A nanobody against a DUF6950 domain-containing protein

The starting design is a 121-residue nanobody that sits against a DUF6950 domain-containing protein, meeting it with CDR1, CDR3 and one face of its framework. All structures and binding outcomes described here are computed, not measured.

Target sequence: MRHPEWEKRLVAVTEAHLVTPLVWGKSDCLLTACDVVSAVLGTDPAVDIRGRYKTRIGAYRLIRKYGFANLGEVLADRFEEIGPAMAMRGDLGLYQSTVGYFCEYGFAVKGEDGLRFLPRIMTERAFKVS

Starting nanobody: EVQLVESGGGVVQPGGSLRLSCAASGFTFSRSKLYWYRQAAGIERELIASISDEGITAYVDSVKGRFTISRDNSENTMYLQMNSLRAEDTGLYYCAALEYTSDYYEFRPYWGQGTLVTVSS

Backbone model:
């Protein structure tokens, strides 16, 4: 069940990350997605992984340590997979093996210097956050 | 090319005032939501004020009543009027914009390099 103020919290987390540089293990696509889940649901799914890696390779090594082959498996284990056209603001998605989220401005992905917003049609998979 | 250039920073005593400007070019300013962020030493960058393309403003509690964000679409410039300045207002102040691009039907963020504000006695 979503937090009662999830819409305001989603805007706040988006604006907090808007111009935040990518730093693996601190502010990357995975941790940004976790911050979105925390805003929408009220609980932080990343308590065990924050600061546990410092590179992209380290992040994927950690995922494999938990028994998953890729980000898609991690998301599908926790969330219901849905068609991308059915996704709403606060849901997660995948584009080119990178996790992002649906928001008021489209599909948000973490770029080098902050967020980029892609058209929703670009998303390949989507996952309901509830 | 997109540019956001902040100016108006400087050294001021507590209780004083400064007006920051953010001159914009290379994008559709009138369709953009605009933001001021600040970053103090050793602290993460924080959003302090925003103004929508329709003029709706928002502020964090620590600056409400002291800071006023405004925009002049005819000059492609955003302002931050800062009154009753305190030592904790010291930091690097950045402007940012989120533009809706009609050519691609997508939102694009831009940001500047910042202007330094120092409040000290």
């Amino acid at each position: 069940m979503r937090h009662p103020e999830w819409e305001k919290r989603l805007v706040a987390v988006t604006e907090a990350h808007l111009v935040t540089p990518l730093v693996w293990g601190k502010s990357d696509c995975l941790l940004t997605a976790c911050d979105v889940v925390s805003a929408v649901l009220g609980t932080d799914p990343a308590v065990d992984i924050r600061g546990r890696y410092k590179t992209r390779i380290g992040a994927y090594r950690l995922i494999r340590k938990y028994g998953f082959a890729n980000l898609g498996e991690v998301l599908a284990d926790r969330f219901e997979e849905i068609g991308p056209a059915m996704a709403m603001r606060g849901d997660l998605g995948l584009y080119q093996s990178t996790v992002g989220y649906f928001c008021e401005y489209g599909f948000a992905v973490k770029g080098e210097d902050g967020l980029r917003f892609l058209p929703r049609i670009m998303t390949e998979r989507a996952f309901k956050v509830s | 090319e997109v540019q956001l250039v902040e100016s108006g920073g400087g050294v001021v005593q507590p209780g004083g005032s400064l007006r920051l400007s953010c001159a914009a070019s290379g994008f559709t300013f009138s369709r953009s939501k605009l933001y001021w962020y600040r970053q103090a030493a050793g602290i993460e960058r924080e959003l302090i004020a925003s103004i929508s393309d329709e003029g709706i403003t928002a502020y964090v509690d620590s600056v409400k009543g002291r800071f006023t964000i405004s925009r002049d679409n005819s000059e492609n410039t955003m302002y931050l009027q800062m009154n009753s300045l305190r030592a904790e207002d010291t930091g690097l102040y950045y402007c940012a914009a989120l533009e809706y691009t009609s050519d691609y039907y997508e939102f694009r963020p831009y940001w500047g390099q910042g202007t330094l504000v120092t409040v000290s006695s």

Residues are numbered sequentially along each chain, not by an antibody scheme. The polar side of the interface centres on E15, in a target helix. Binder K33 forms a salt bridge with it, Y35 a hydrogen bond, and Y37 a hydrogen bond to its backbone, while L47 rests against it. Binder R45 bonds to the backbone of target V19, and binder W111 lies against target V19 and D113. The hydrophobic side belongs mainly to CDR3, where binder L98 and F107 cover target Y105 and F117, and binder P109 meets target L18 and F117. Each variant is built on and compared with the reference, the best design so far.

The first variant combines Y35W, L98Y and F107W, and its predicted affinity is far lower than that of the reference. All three side chains grow, and binder position 35 loses the phenol that bonds to target E15. Crowding against target L18, Y105 and F117 is plausible, but the variant has no reliable modelled placement, and no single mutation can be blamed.

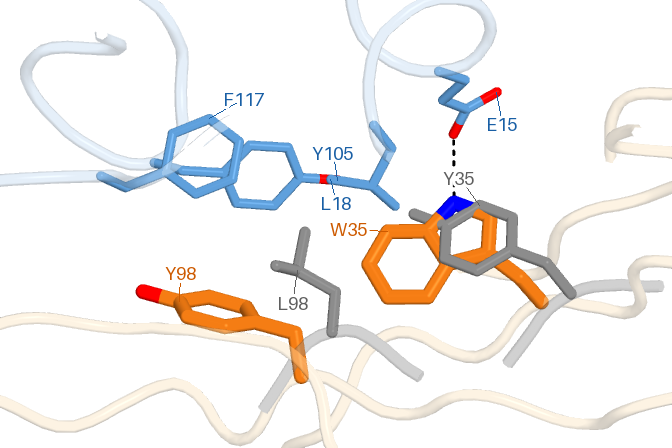
Y35W and L98Y near target E15, L18, Y105 and F117, with old side chains in gray, new ones in orange and target residues in blue. These views use one predicted model apiece and draw its polar contacts as dashes; some don't hold up in repeat predictions, and the text doesn't count them.

If P109L is applied to the binder, predicted binding drops sharply. The compact proline ring fits against target L18 and F117 while restraining the CDR3 backbone. Leucine is hydrophobic too, but reaches farther and may not fit the same space. Its own contacts cannot be assigned with confidence.

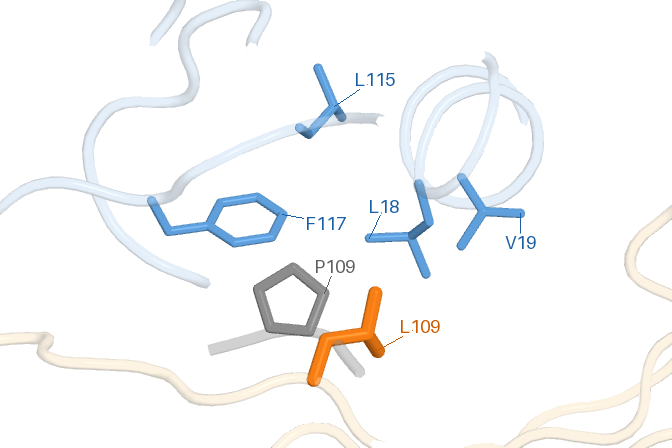
P109L beside target L18, V19, L115 and F117.

R108L greatly weakens modelled binding. Binder R108 has no lasting contact with the target, so the contacts do not explain the loss. One possibility is that a hydrophobic residue here changes how the loop presents its neighbours, F107 and P109.

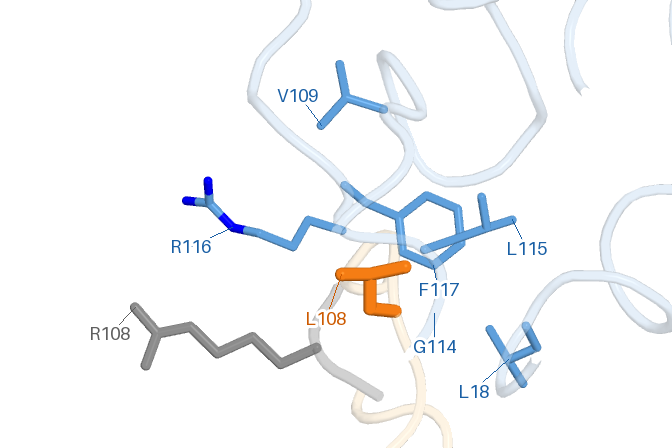
R108L overlaid on the reference pose, with target L18, V109, G114, L115, R116 and F117.

Our model suggests that Y105G, F107Y and P109R together severely hinder recognition of the target. The binder's Y105, unlike the target residue of the same name, has no stable place in the interface, though glycine there could loosen CDR3. Position 107 gains a hydroxyl, and arginine at 109 would bring a long, charged chain to nonpolar target L18 and F117. These effects cannot be separated here.

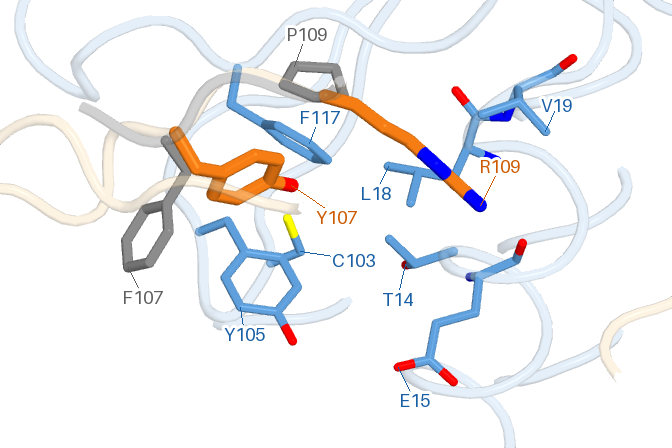
F107Y and P109R overlaid on the reference pose, near target residues including L18, V19, Y105 and F117.

Given L98G, the variant is expected to fall far short of the reference. Binder L98 lays its branched hydrocarbon against the rings of target Y105 and F117. Glycine offers them no side chain and also frees the backbone, either of which could account for the loss.

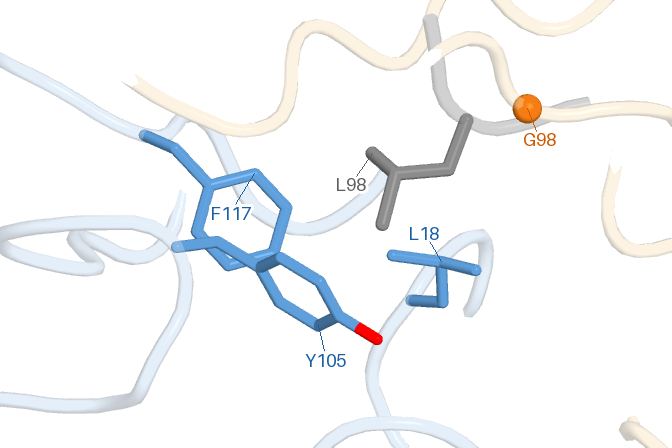
L98G beside target L18, Y105 and F117.

Consider Y35A, which makes predicted binding much worse. This CDR1 tyrosine does two jobs, hydrogen bonding to target E15 and pressing against both E15 and L18. A methyl group cannot make that bond and has little reach, so the result suggests that the ring, the hydroxyl or both are needed.

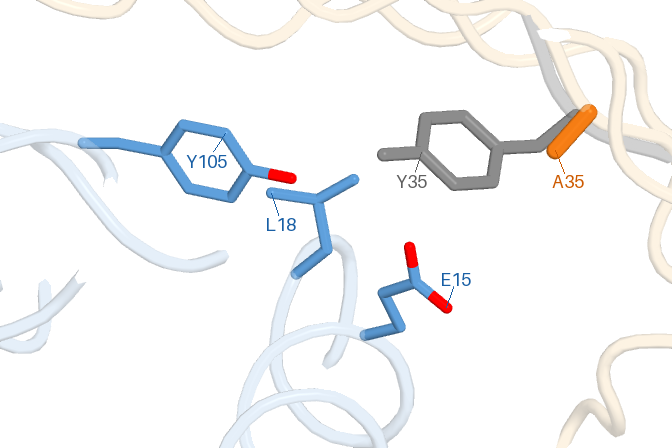
Y35A overlaid on the reference pose, with target E15, L18 and Y105.

The variant with L98H, E106I and F107I has a much lower computed affinity than the reference. Binder E106 only grazes target P119, whereas L98 and F107 both cover target Y105 and F117. Histidine is more polar than leucine, and isoleucine lacks the flat face of phenylalanine, so poorer coverage of the two target rings is a reasonable inference.

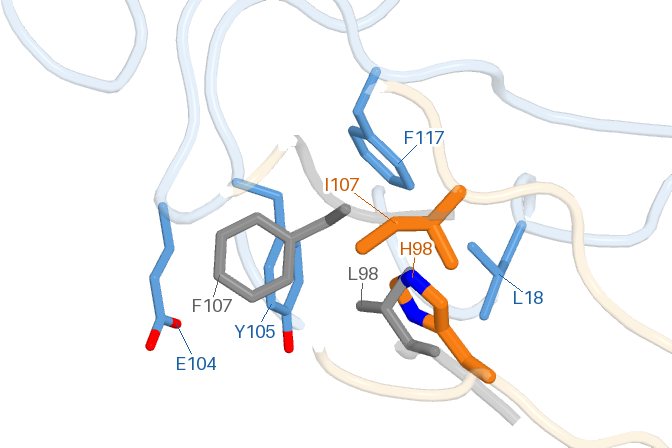
L98H and F107I beside target L18, E104, Y105 and F117.

If L98I, E106Y and F107P are introduced, binding is predicted to fall steeply. Isoleucine moves the branch at binder position 98 nearer the backbone, and tyrosine adds bulk at the rim. Proline removes the aromatic ring that meets target Y105 and F117 and may also bend the loop. With no dependable bound structure, the cause stays open.

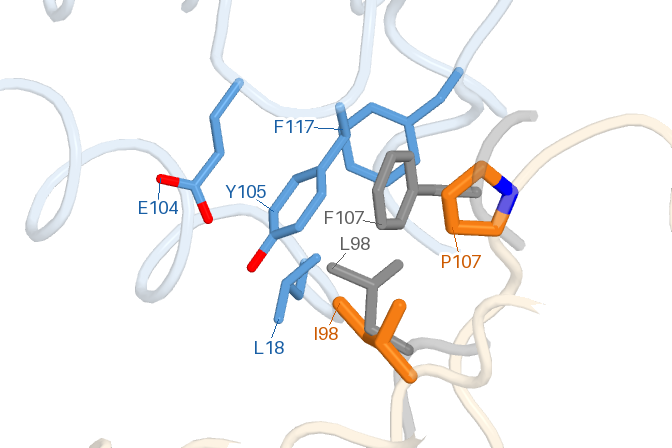
L98I and F107P beside target L18, E104, Y105 and F117.

Y35E strongly weakens predicted binding. It replaces a hydrogen-bond partner of target E15 with a like charge and withdraws the ring from target L18. Repulsion may contribute, but alanine also fares badly here, so loss of the tyrosine is the simpler shared explanation.

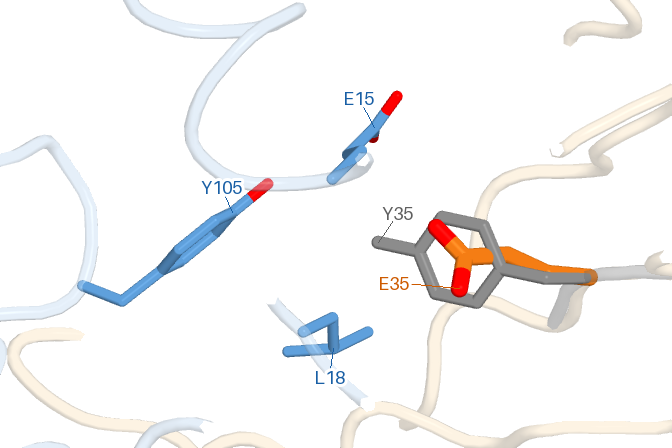
Y35E overlaid on the reference pose, with target E15, L18 and Y105.

Our model suggests that combining A96R, L98I and P109A greatly impairs recognition. Binder A96 just brushes target V19, and there may be little room for arginine. The other two mutations reshape or trim the hydrophobic surface offered to target L18, Y105 and F117. As before, L98I comes with other changes, so its own cost is unknown.

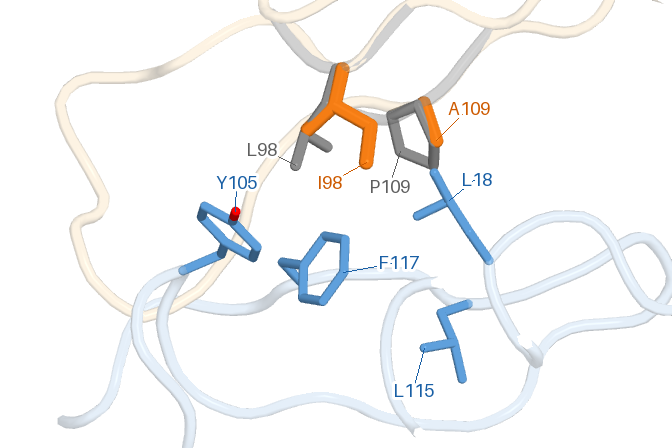
L98I and P109A overlaid on the reference pose, with target L18, Y105, L115 and F117.

Given E106F, F107M and P109F, the variant is expected to bind far less well than the reference. A ring replaces the acid near target P119, a flexible chain replaces the ring on target Y105 and F117, and a bulky group takes proline's place by target L18. The new contacts are uncertain, but added hydrophobicity alone is evidently not enough.

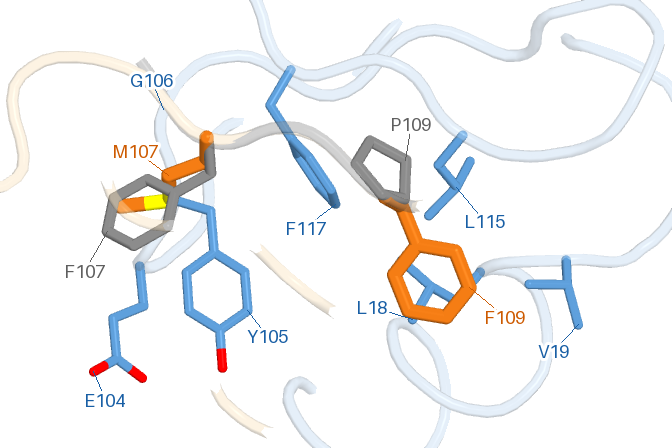
F107M and P109F overlaid on the reference pose, near target residues including L18, Y105, L115 and F117.

Consider E106W, which sharply worsens computed binding. The binder's glutamate makes only glancing contact with target P119, so lost contacts hardly explain the result. The large indole may be difficult to accommodate at this edge, or it may disturb the loop.

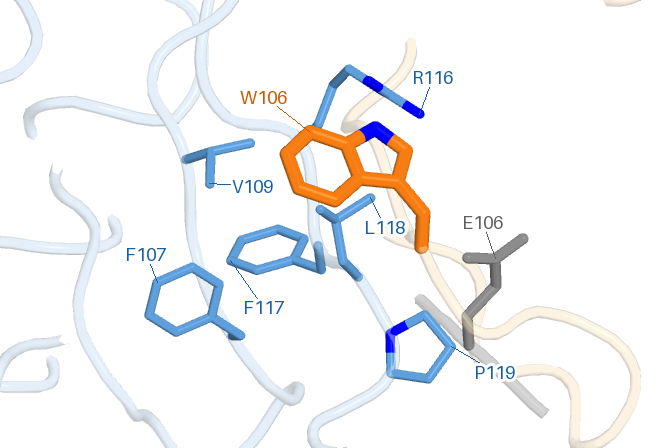
E106W overlaid on the reference pose, with target F107, V109, R116, F117, L118 and P119.

The L98A variant's predicted affinity is far below that of the reference. Alanine shortens the side chain without giving the backbone the freedom of glycine. Since both fare badly, the likelier explanation is that binder position 98 needs enough bulk to reach target Y105 and F117.

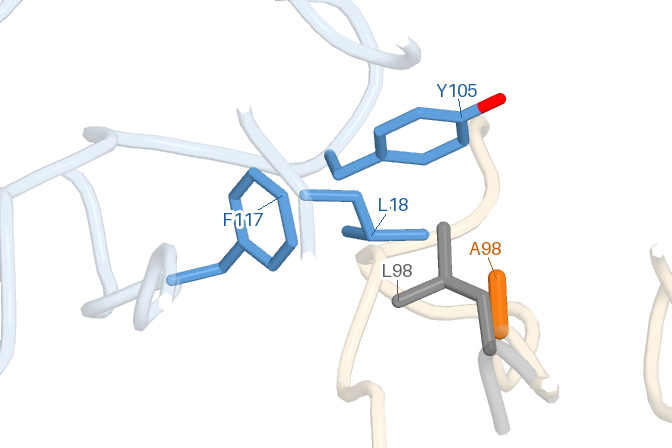
L98A overlaid on the reference pose, with target L18, Y105 and F117.

If E106L, F107Y and P109V are applied together, predicted binding goes up, and this variant replaces the starting design as the reference. Where glutamate merely skimmed target P119, binder L106 settles against both L118 and P119, a nonpolar pair suited to an aliphatic chain. Binder Y107 keeps an aromatic ring on target Y105 and F117, and binder V109 takes over proline's contacts with target L18 and F117.

The added packing is a tempting explanation, but none of the three mutations is tested alone. Valine is close to proline in size, which may be why it is accommodated where leucine is not. F107Y also appeared in the unfavourable variant with Y105G and P109R, a reminder that a poor combination need not rule out each of its members.

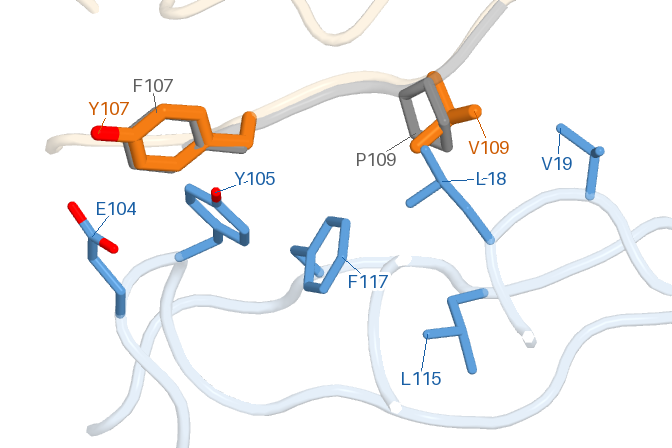
P109V and F107Y beside target L18, V19, E104, Y105, L115 and F117.

T101D improves predicted binding and joins the three preceding mutations in the reference. Neither threonine nor aspartate at this binder position touches the target consistently, and binder L106 even loses its contact with target P119. The contacts therefore do not explain the gain, though an effect on loop shape or overall charge is possible.

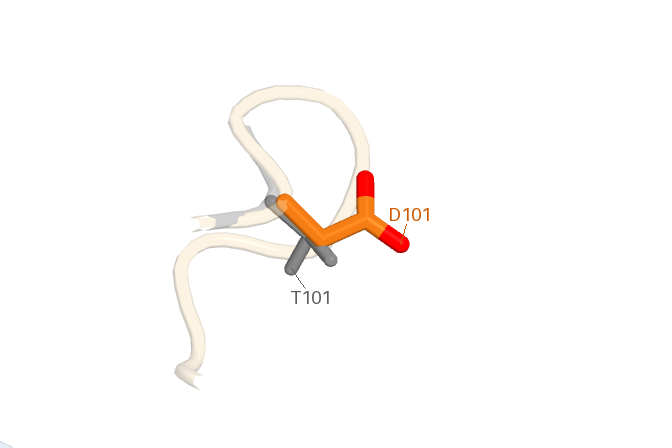
T101D in the binder, with no target residue near enough to be drawn.

Our model suggests that Y107L severely hinders recognition of the target, so the tyrosine stays. Both phenylalanine and tyrosine at binder position 107 lie against target Y105 and F117, whereas the leucine variant finds no convincing placement. This single mutation suggests that the two target rings favour a broad aromatic partner over a smaller aliphatic one.

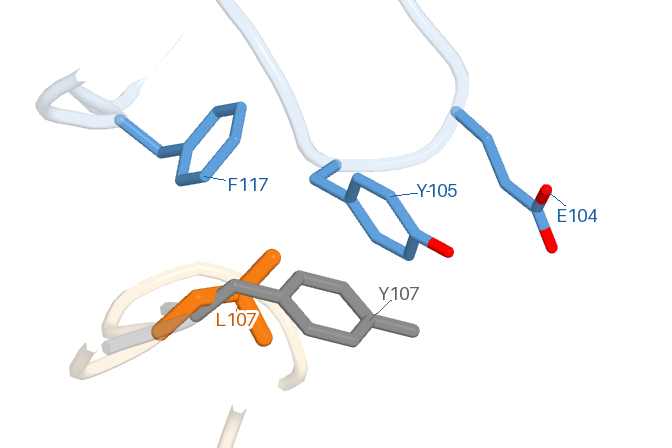
Y107L beside target E104, Y105 and F117.

Given K33D, Y35F and Y107W, the variant is expected to fall far short of the reference. Aspartate turns the salt bridge with target E15 into a potential repulsion, phenylalanine lacks the hydroxyl that bonds to the same residue, and tryptophan enlarges the ring facing target Y105 and F117. Losing two polar links to E15 is a plausible cause, although the share of each mutation is unresolved.

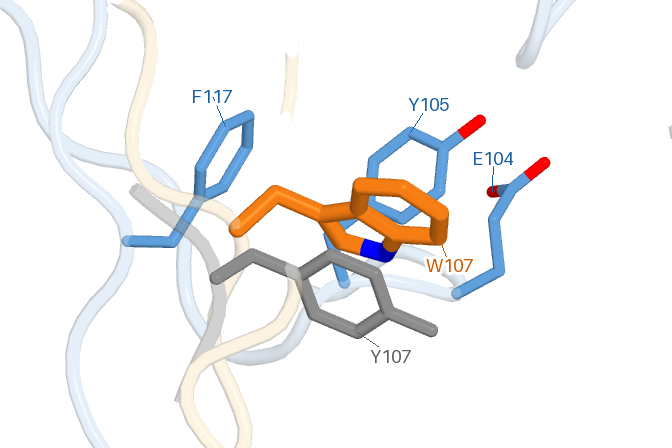
Y107W overlaid on the reference pose, with target E104, Y105 and F117.

The best design overall carries T101D, E106L, F107Y and P109V. It is predicted to bind far better than the starting design, and its interface is modelled with moderate confidence.

Final nanobody: EVQLVESGGGVVQPGGSLRLSCAASGFTFSRSKLYWYRQAAGIERELIASISDEGITAYVDSVKGRFTISRDNSENTMYLQMNSLRAEDTGLYYCAALEYDSDYYLYRVYWGQGTLVTVSS

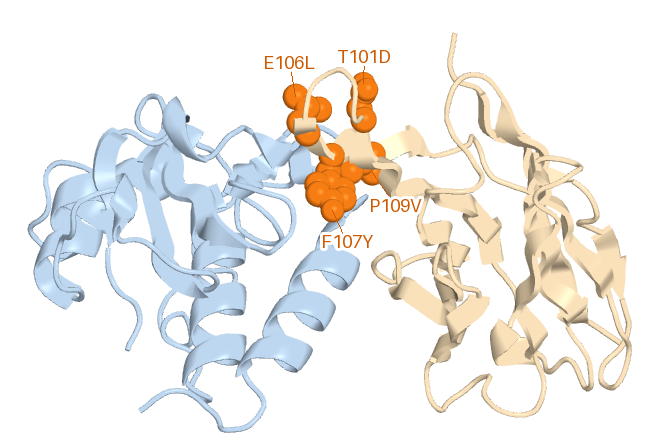
The whole final complex, with the target in pale blue, the binder in pale orange and the side chains that differ from the start as orange spheres.

Against this target, the predictions favour a polar anchor beside a closely fitted hydrophobic patch. The anchor uses the positive charge of binder K33 and the phenol of Y35 to hold target E15. Framework Y37 and R45 add hydrogen bonds to the target backbone, and W111 covers target V19 and D113. The patch formed by target L18, Y105 and F117 is best served by leucine at binder position 98, tyrosine or phenylalanine at 107, and a compact valine or proline at 109. Outside this core, aspartate is favoured at binder position 101, as is leucine at 106 in company with Y107 and V109.

The predictions argue against shrinking binder L98, replacing Y35 with a small or acidic residue, placing leucine at 107 or 109, and placing tryptophan at 106. They also favour keeping binder R108, which appears to matter even without a steady contact of its own.